# Designing a minibinder against a Neptuniibacter nucleotidyltransferase domain-containing protein

A phenylalanine offers its aromatic ring from a loop of the target, a nucleotidyltransferase domain-containing protein from Neptuniibacter. The site also includes a proline, a second phenylalanine, charged side chains and accessible backbone. The binder is a helical protein of 76 residues.

Target sequence, possibly one domain of the protein: MTNQQLAKQLGINTATLLDLQQILSTHLSSKNIVNAFGSRSRGNAKKFSDLDLCITGDSLSYTQLAKIKEELSESDIPIFVEVTQETDLSDSFKQAIKEDFINIPF

Starting binder: NPKNEENDEQIQKAAKKLKQRLKEINPGISSEKIDEFLEYIVETSDDPVEALRRYANMPDEELEIAFNKIIAKLRQ

The two are predicted to dock like this:
């Protein structure tokens, strides 16, 4: 999937997707995978819908996760980006969101 | 049309800041209620960017009261 196709699926412009990818690459390593889930991953985004992200792979410390959330919050990205990591989620919630997963490469 | 996209993006950025404040004040507020609040402000305001920013700059207690009042109004 191209960045143009991914941005369209998520209901964001390509500049926003690139800003997101740059922030992720600054804080995460090749041992991490980021997936979008929820309404934006299903192509059902509304104007104010969150972009919901799940980080998998190597576990992040509280401080590492907080830095990512802070940078997303202070960035020019025009929507709220909700970030969770897989290890913080209940098994039932993980199962509920897996079918929605769309990879965000970085 | 770049000007329409810029206006919509300004509304989204102002809404993002207000949403961030609400989630900080009370993390238990559902995303659905927050989005209803944001939509109400945009639909009822002559200047949605100004209105969203004004709410985002309220003290915590005043913002929470305003949020609860509007949500209650929307549910009758």
């Amino acid at each position: 999937m191209t960045n143009q196709q991914l941005a369209k699926q998520l209901g964001i412009n390509t500049a926003t997707l690139l800003d997101l990818q740059q922030i992720l690459s600054t804080h995460l390593s090749s041992k991490n995978i980021v997936n979008a889930f929820g309404s934006r991953s299903r192509g059902n985004a509304k104007k104010f819908s969150d972009l919901d992200l799940c980080i998998t792979g190597d576990s992040l410390s509280y401080t590492q996760l907080a830095k990512i959330k802070e940078e997303l919050s202070e960035s020019d990205i025009p929507i709220f980006v909700e970030v969770t990591q897989e290890t913080d989620l209940s098994d039932s919630f993980k199962q509920a969101i897996k079918e929605d997963f769309i990879n965000i490469p970085f | 049309n770049p000007k329409n996209e810029e206006n919509d993006e300004q509304i989204q950025k102002a809404a993002k800041k207000l949403k961030q404040r609400l989630k900080e004040i009370n993390p238990g507020i559902s995303s659905e209620k927050i989005d209803e609040f944001l939509e109400y402000i945009v639909e009822t305001s002559d200047d949605p960017v100004e209105a969203l920013r004004r709410y985002a700059n309220m003290p915590d207690e005043e913002l929470e009261i305003a949020f609860n009042k509007i949500i209650a109004k929307l549910r009758q």

The binder's first helix runs along the target's K47–D50 and L72–E82 stretches, while its second helps surround the target's F48. Every structure and outcome here is a computed prediction, not a laboratory measurement. Each mutant is compared with the parent sequence, meaning the best binder so far.

## 1. N1S and Q20E

Binder N1, in a loop, has no lasting target contact, while first-helix Q20 lies against target S73 and F80 and hydrogen-bonds to the serine's side chain and backbone. What do N1S and Q20E do?

Prediction: The mutant ranks better and becomes the parent sequence. E20 keeps all but the backbone bond, and binder K16 loses its bond to target S75. These contacts do not explain the gain.

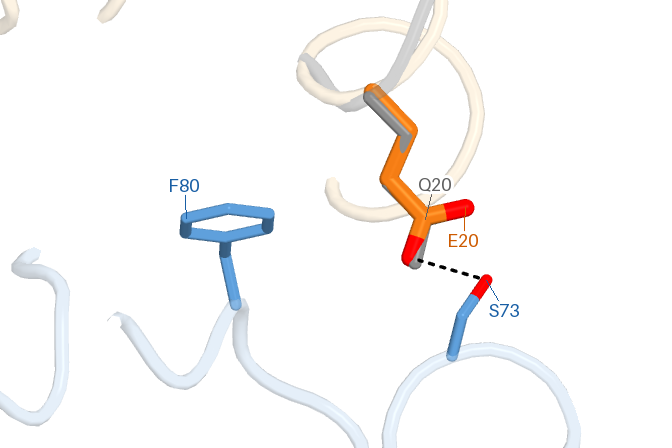
Q20E beside target S73 and F80, with the old side chain gray, the new one orange and target residues blue. Each close-up shows one of several predicted models, with close polar atoms joined by dashes; only those that persist from model to model count as bonds in the text.

## 2. D8I, E9D, K16F and E20R

On the first helix, D8 forms a salt bridge with target K47, E9 grazes target P78, and E20 bonds to target S73. K16 hydrogen-bonds to the target backbone at L72, S73 and I77. How do D8I, E9D, K16F and E20R fare?

Prediction: Computed binding goes down sharply. The salt bridge and these hydrogen bonds vanish. F16 rests on target P78, I79 and F80 but cannot donate bonds to backbone carbonyls, probably one of several costs.

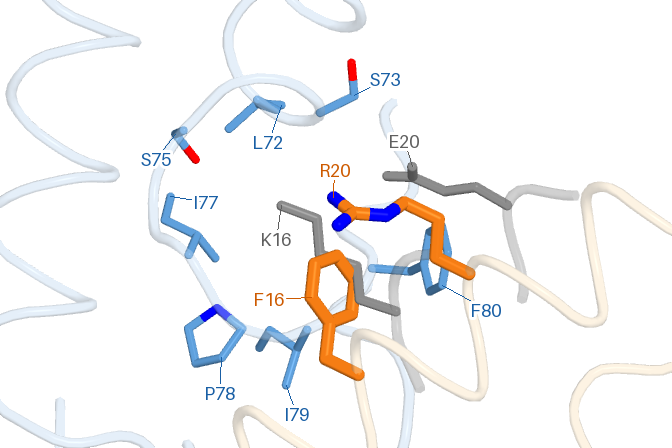
K16F and E20R with target L72, S73, S75 and I77 through F80.

## 3. K13A

First-helix K13 leans on target P78. What follows from K13A?

Prediction: This mutant ranks worse. Alanine hardly reaches the proline, and binder Q12 loses its contact there too. Lysine's long carbon chain likely supplies useful nonpolar packing.

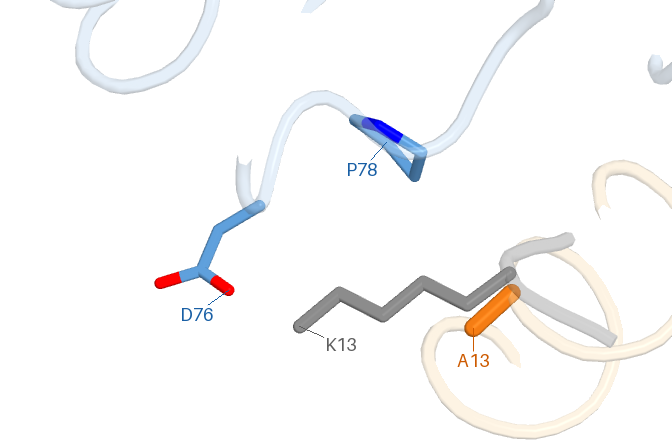
K13A near target D76 and P78.

## 4. Q12E and K16S

First-helix Q12 bonds to the backbone of target K47 and touches target K47 and P78, while K16 makes its backbone bonds. What happens with Q12E and K16S?

Prediction: The pair is far inferior by the score. E12 retains only the proline contact, and S16 touches target I79 and bonds to the backbone of target F80. Binder K13 now bonds to the target backbone at S73, S75 and I77, apparently without making up the loss.

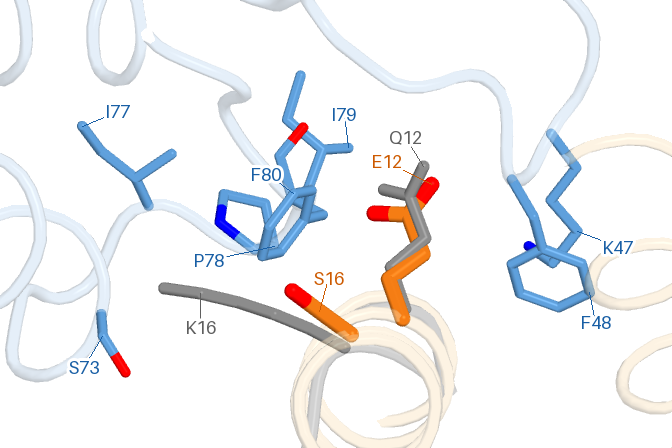
K16S and Q12E among target K47, F48, S73 and I77 through F80.

## 5. E9L

Binder E9 only brushes target P78. How does E9L compare?

Prediction: Computed binding goes up, and E9L is carried forward. Leucine settles against the proline, whose nonpolar ring probably suits a hydrocarbon better than a carboxylate.

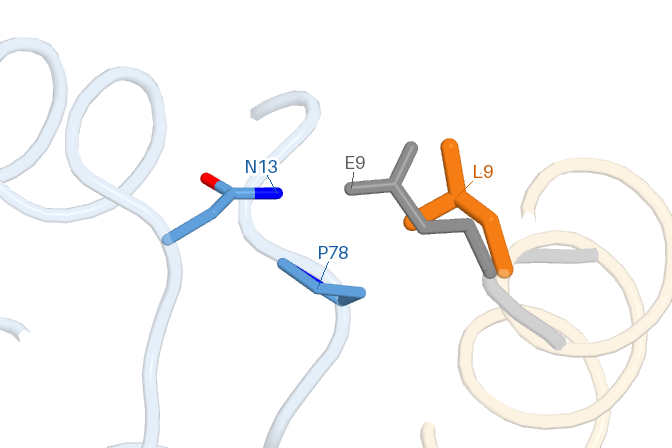
E9L with target N13 and P78.

## 6. K13A and D46V

Binder K13 still rests on target P78, whereas the binder's loop residue D46 has no stable target contact. What if K13A accompanies D46V?

Prediction: The combination ranks far worse. A13 again scarcely meets the proline, and V46 gains no partner. The drop exceeds the earlier one for K13A alone, but the contacts do not show why.

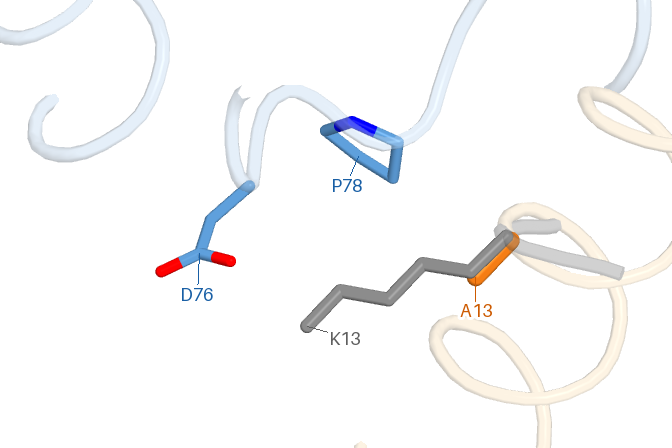
K13A beside target D76 and P78.

## 7. L9F, A15T, K17Q and D35N

Binder L9 covers target P78, first-helix A15 and second-helix D35 flank target F48, and first-helix K17 has no regular partner. Where do L9F, A15T, K17Q and D35N lead?

Prediction: Computed binding goes down steeply. F9 and T15 preserve their contacts, but N35 nearly leaves the ring. Binder Q12 releases target K47, although binder K13 gains a salt bridge to target D76. Added bulk may shift the helix.

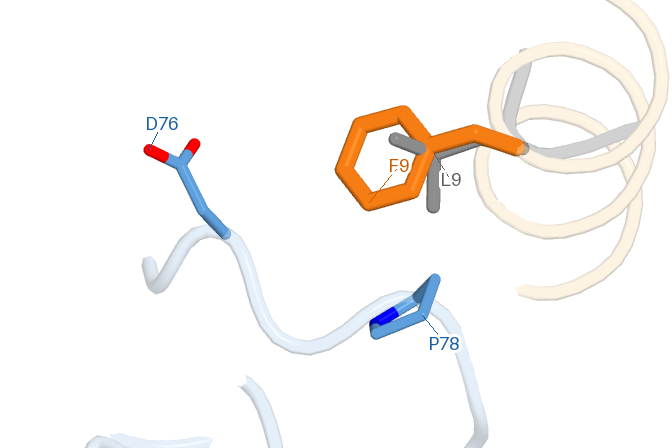
L9F near target D76 and P78.

## 8. L9K, K13Q, K23R and E39M

Binder L9 and K13 share target P78. First-helix K23 bridges to target D50 and E82 and touches target F80, while second-helix E39 meets target F48. What comes of L9K, K13Q, K23R and E39M?

Prediction: By the score, the mutant is greatly inferior. K9 leaves the proline and R23 loses target E82. Q13 and M39 keep their packing, and Q13 adds a backbone bond to target D76. The losses plausibly outweigh that addition.

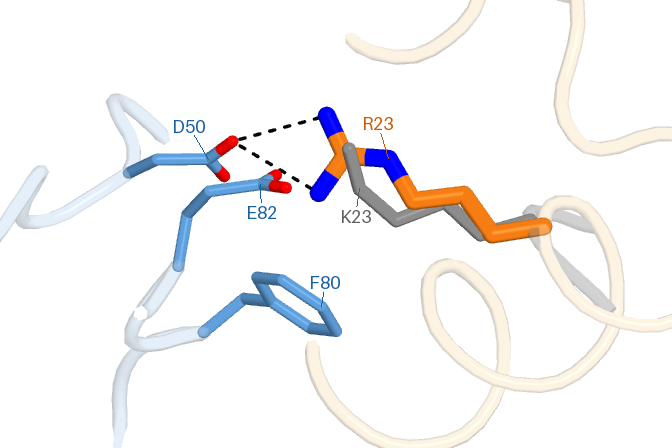
K23R with target D50, F80 and E82.

## 9. S31D

Second-helix S31 lightly touches target D50. What is the effect of S31D?

Prediction: It ranks worse. The new carboxylate sits close to target D50 and E82, so repulsion between negative charges is the likely cause.

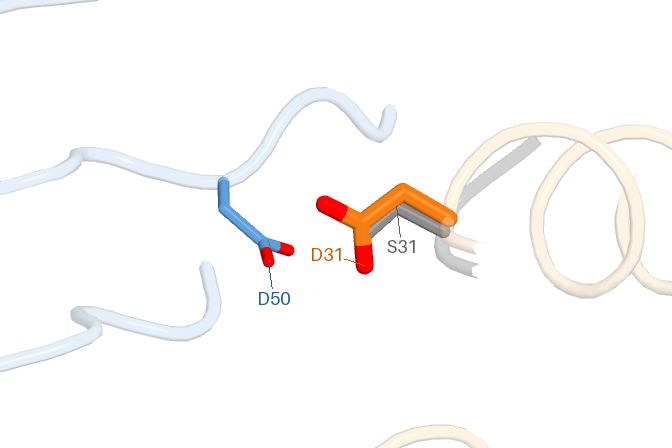
S31D next to target D50.

## 10. K17R

Binder K17 makes no persistent contact with the target. Does K17R change the ranking?

Prediction: The ranking is about level, so the parent sequence stays. R17 bonds to the backbone of target S73, while binder E20 stops packing against that serine. The two effects may cancel.

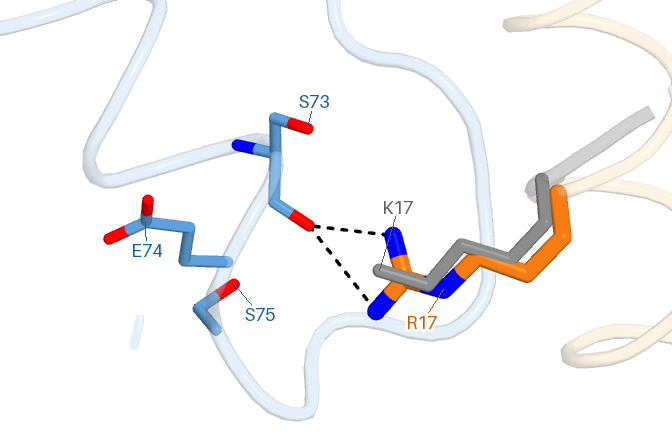
K17R alongside target S73, E74 and S75.

## 11. D8E and K13A

Binder D8 pairs with target K47, and binder K13 lies on target P78. How do D8E and K13A perform together?

Prediction: Computed binding goes down. E8 maintains the salt bridge, but A13 only skims the proline, and binder Q12 loses its packing on target K47. Given its effect alone, K13A could account for the decline.

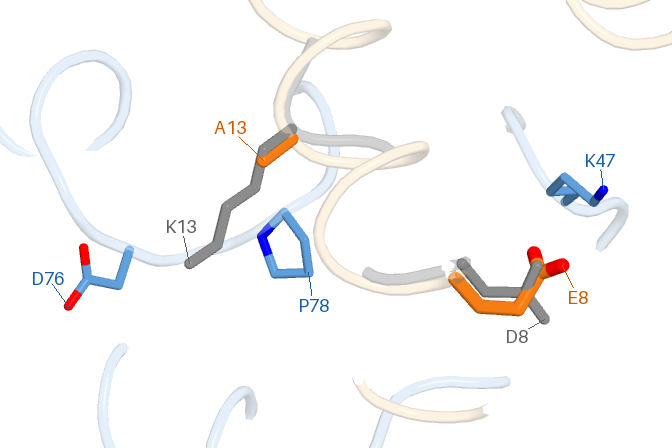
D8E and K13A with target K47, D76 and P78.

## 12. L18V

First-helix L18 has no sustained target contact. What does L18V bring?

Prediction: Computed binding is essentially unchanged, and the substitution is not adopted here. Valine also stays clear of the target, suggesting that a smaller hydrophobic residue is tolerated.

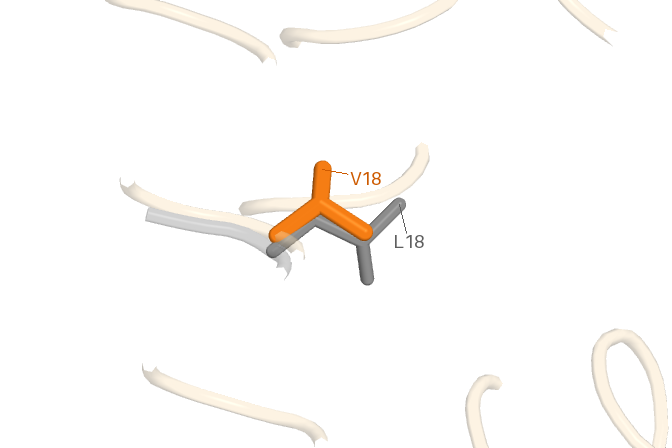
L18V, with no target residue near enough to draw.

## 13. Q12D, K13N, K17Y and E39I

Binder Q12 contacts target K47 and P78, and K13 shares that proline. Binder K17 lacks a steady partner, and E39 borders target F48. What results from Q12D, K13N, K17Y and E39I?

Prediction: The mutant ranks much worse. D12 forms a salt bridge with target K47, but the backbone bond and binder D8's bridge disappear. Y17 finds no partner and I39 stays on the ring. The shorter side chains at 12 and 13 largely give up the proline, which probably contributes.

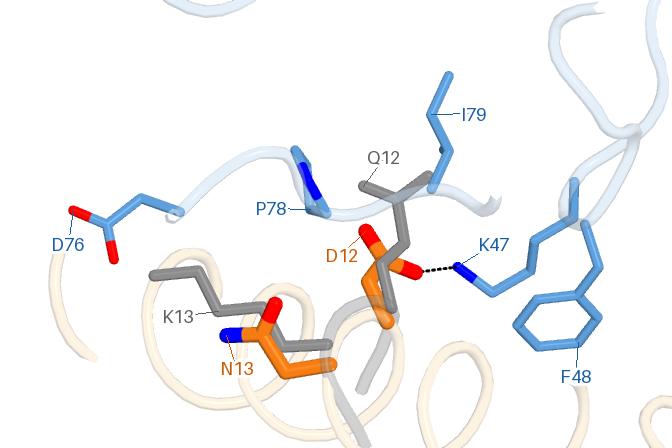
Q12D and K13N among target K47, F48, D76, P78 and I79.

## 14. D8Y, K19V, S31A and E39Y

First-helix K19 bonds to the backbone of target F48, bridges to target D50 and lies against target F80. Binder D8, S31 and E39 meet target K47, D50 and F48, respectively. What about D8Y, K19V, S31A and E39Y?

Prediction: This set is far inferior by the score. The binder cannot be placed reliably, so its new contacts are unknown. Removing the charges at 8 and 19 is one possible cause.

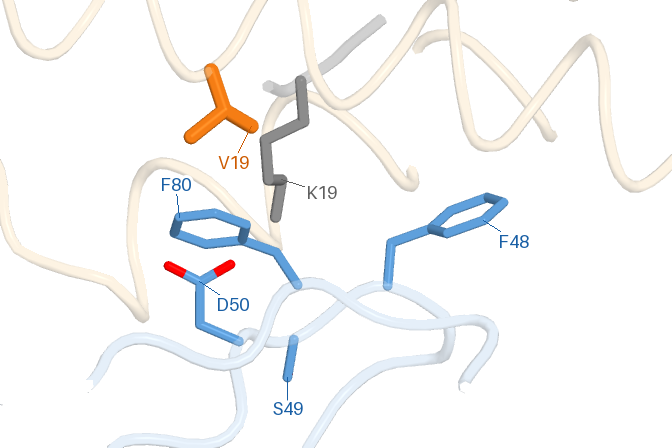
K19V with target F48, S49, D50 and F80.

## 15. N7L

N7, early in the first helix, has no consistent target contact. How does N7L rank?

Prediction: It roughly ties with the parent sequence, which is retained. Leucine makes no lasting contact either, so its hydrophobic surface presumably goes unused.

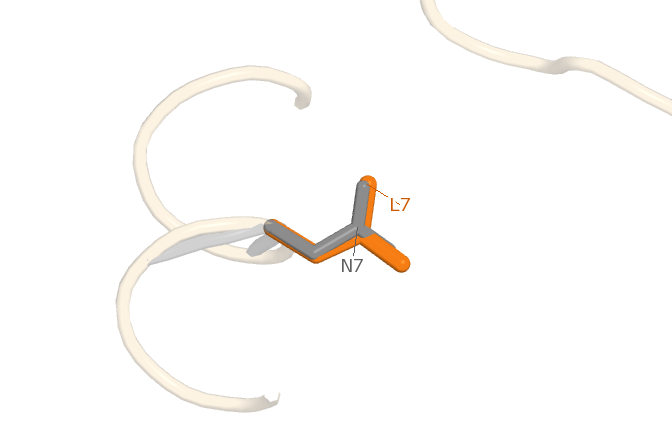
N7L, with no target residue within drawing range.

## 16. D8E, A15G, L18V and M58L

Binder D8 bridges to target K47, and A15 sits against target F48. Neither L18 nor the binder's loop residue M58 steadily engages the target. What do D8E, A15G, L18V and M58L yield?

Prediction: The mutant is superior by the score, and all four substitutions enter the parent sequence. E8 keeps the bridge, G15 only grazes the ring, and V18 and L58 remain off the interface. Binder K23 loses its bridge to target D50. The contacts leave the gain unexplained, and no single substitution can be credited.

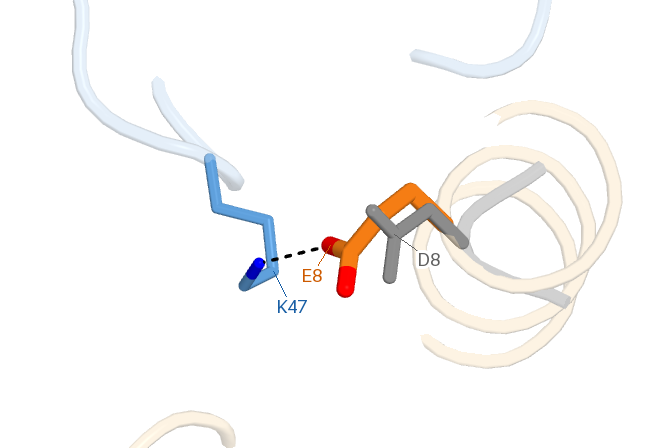
D8E beside target K47.

## 17. K19R and E20A

Binder K19 engages target F48, D50 and F80, while E20 bonds to target S73 and touches target F80. How do K19R and E20A turn out?

Prediction: Computed binding goes down greatly. R19 preserves lysine's contacts, but A20 loses target S73, and binder D35 comes off target F48. The missing hydrogen bond or arginine's bulk may be responsible.

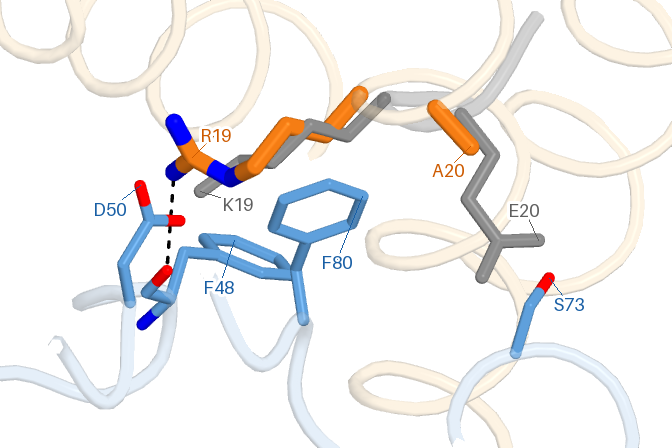
K19R and E20A with target F48, D50, S73 and F80.

## The final design and what the target favors

The best design is mutant 16, carrying N1S, D8E, E9L, A15G, L18V, Q20E and M58L. It ranks far better than the start, and its interface is predicted with confidence.

Final binder: SPKNEENELQIQKAGKKVKERLKEINPGISSEKIDEFLEYIVETSDDPVEALRRYANLPDEELEIAFNKIIAKLRQ

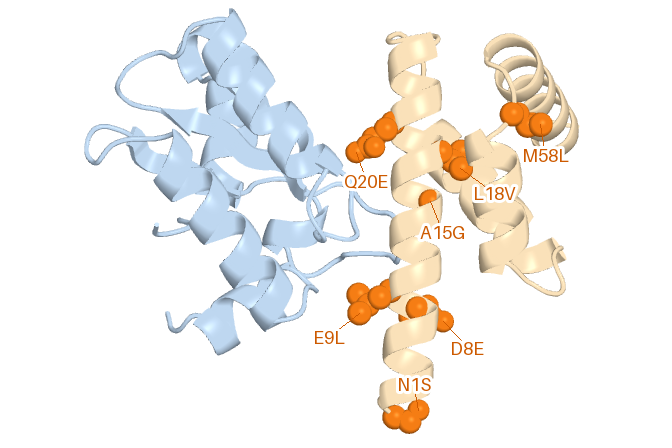
The final complex, with the target pale blue, the binder pale orange and side chains that differ from the start as orange spheres.

The predictions favor close packing around two target rings. Binder I11, D35, L38, E39 and V42 surround target F48, while binder L9, Q12 and K13 cover target P78. Single substitutions give the clearest support to leucine at 9 and the long lysine chain at 13.

The favored polar side chains match the target's backbone and charges. Binder Q12, K16 and K19 hydrogen-bond to target backbone, and binder E20 and S31 bond to target S73 and D50. Binder E8, K19 and K23 pair with target K47, D50 and E82, respectively. Most of these positions changed only in combination, so their individual importance is less certain.

The predictions disfavor alanine at binder position 13, aspartate at 31 beside the target's acidic pair, and combinations that strip away the hydrogen bonds made by Q12, K16 or E20.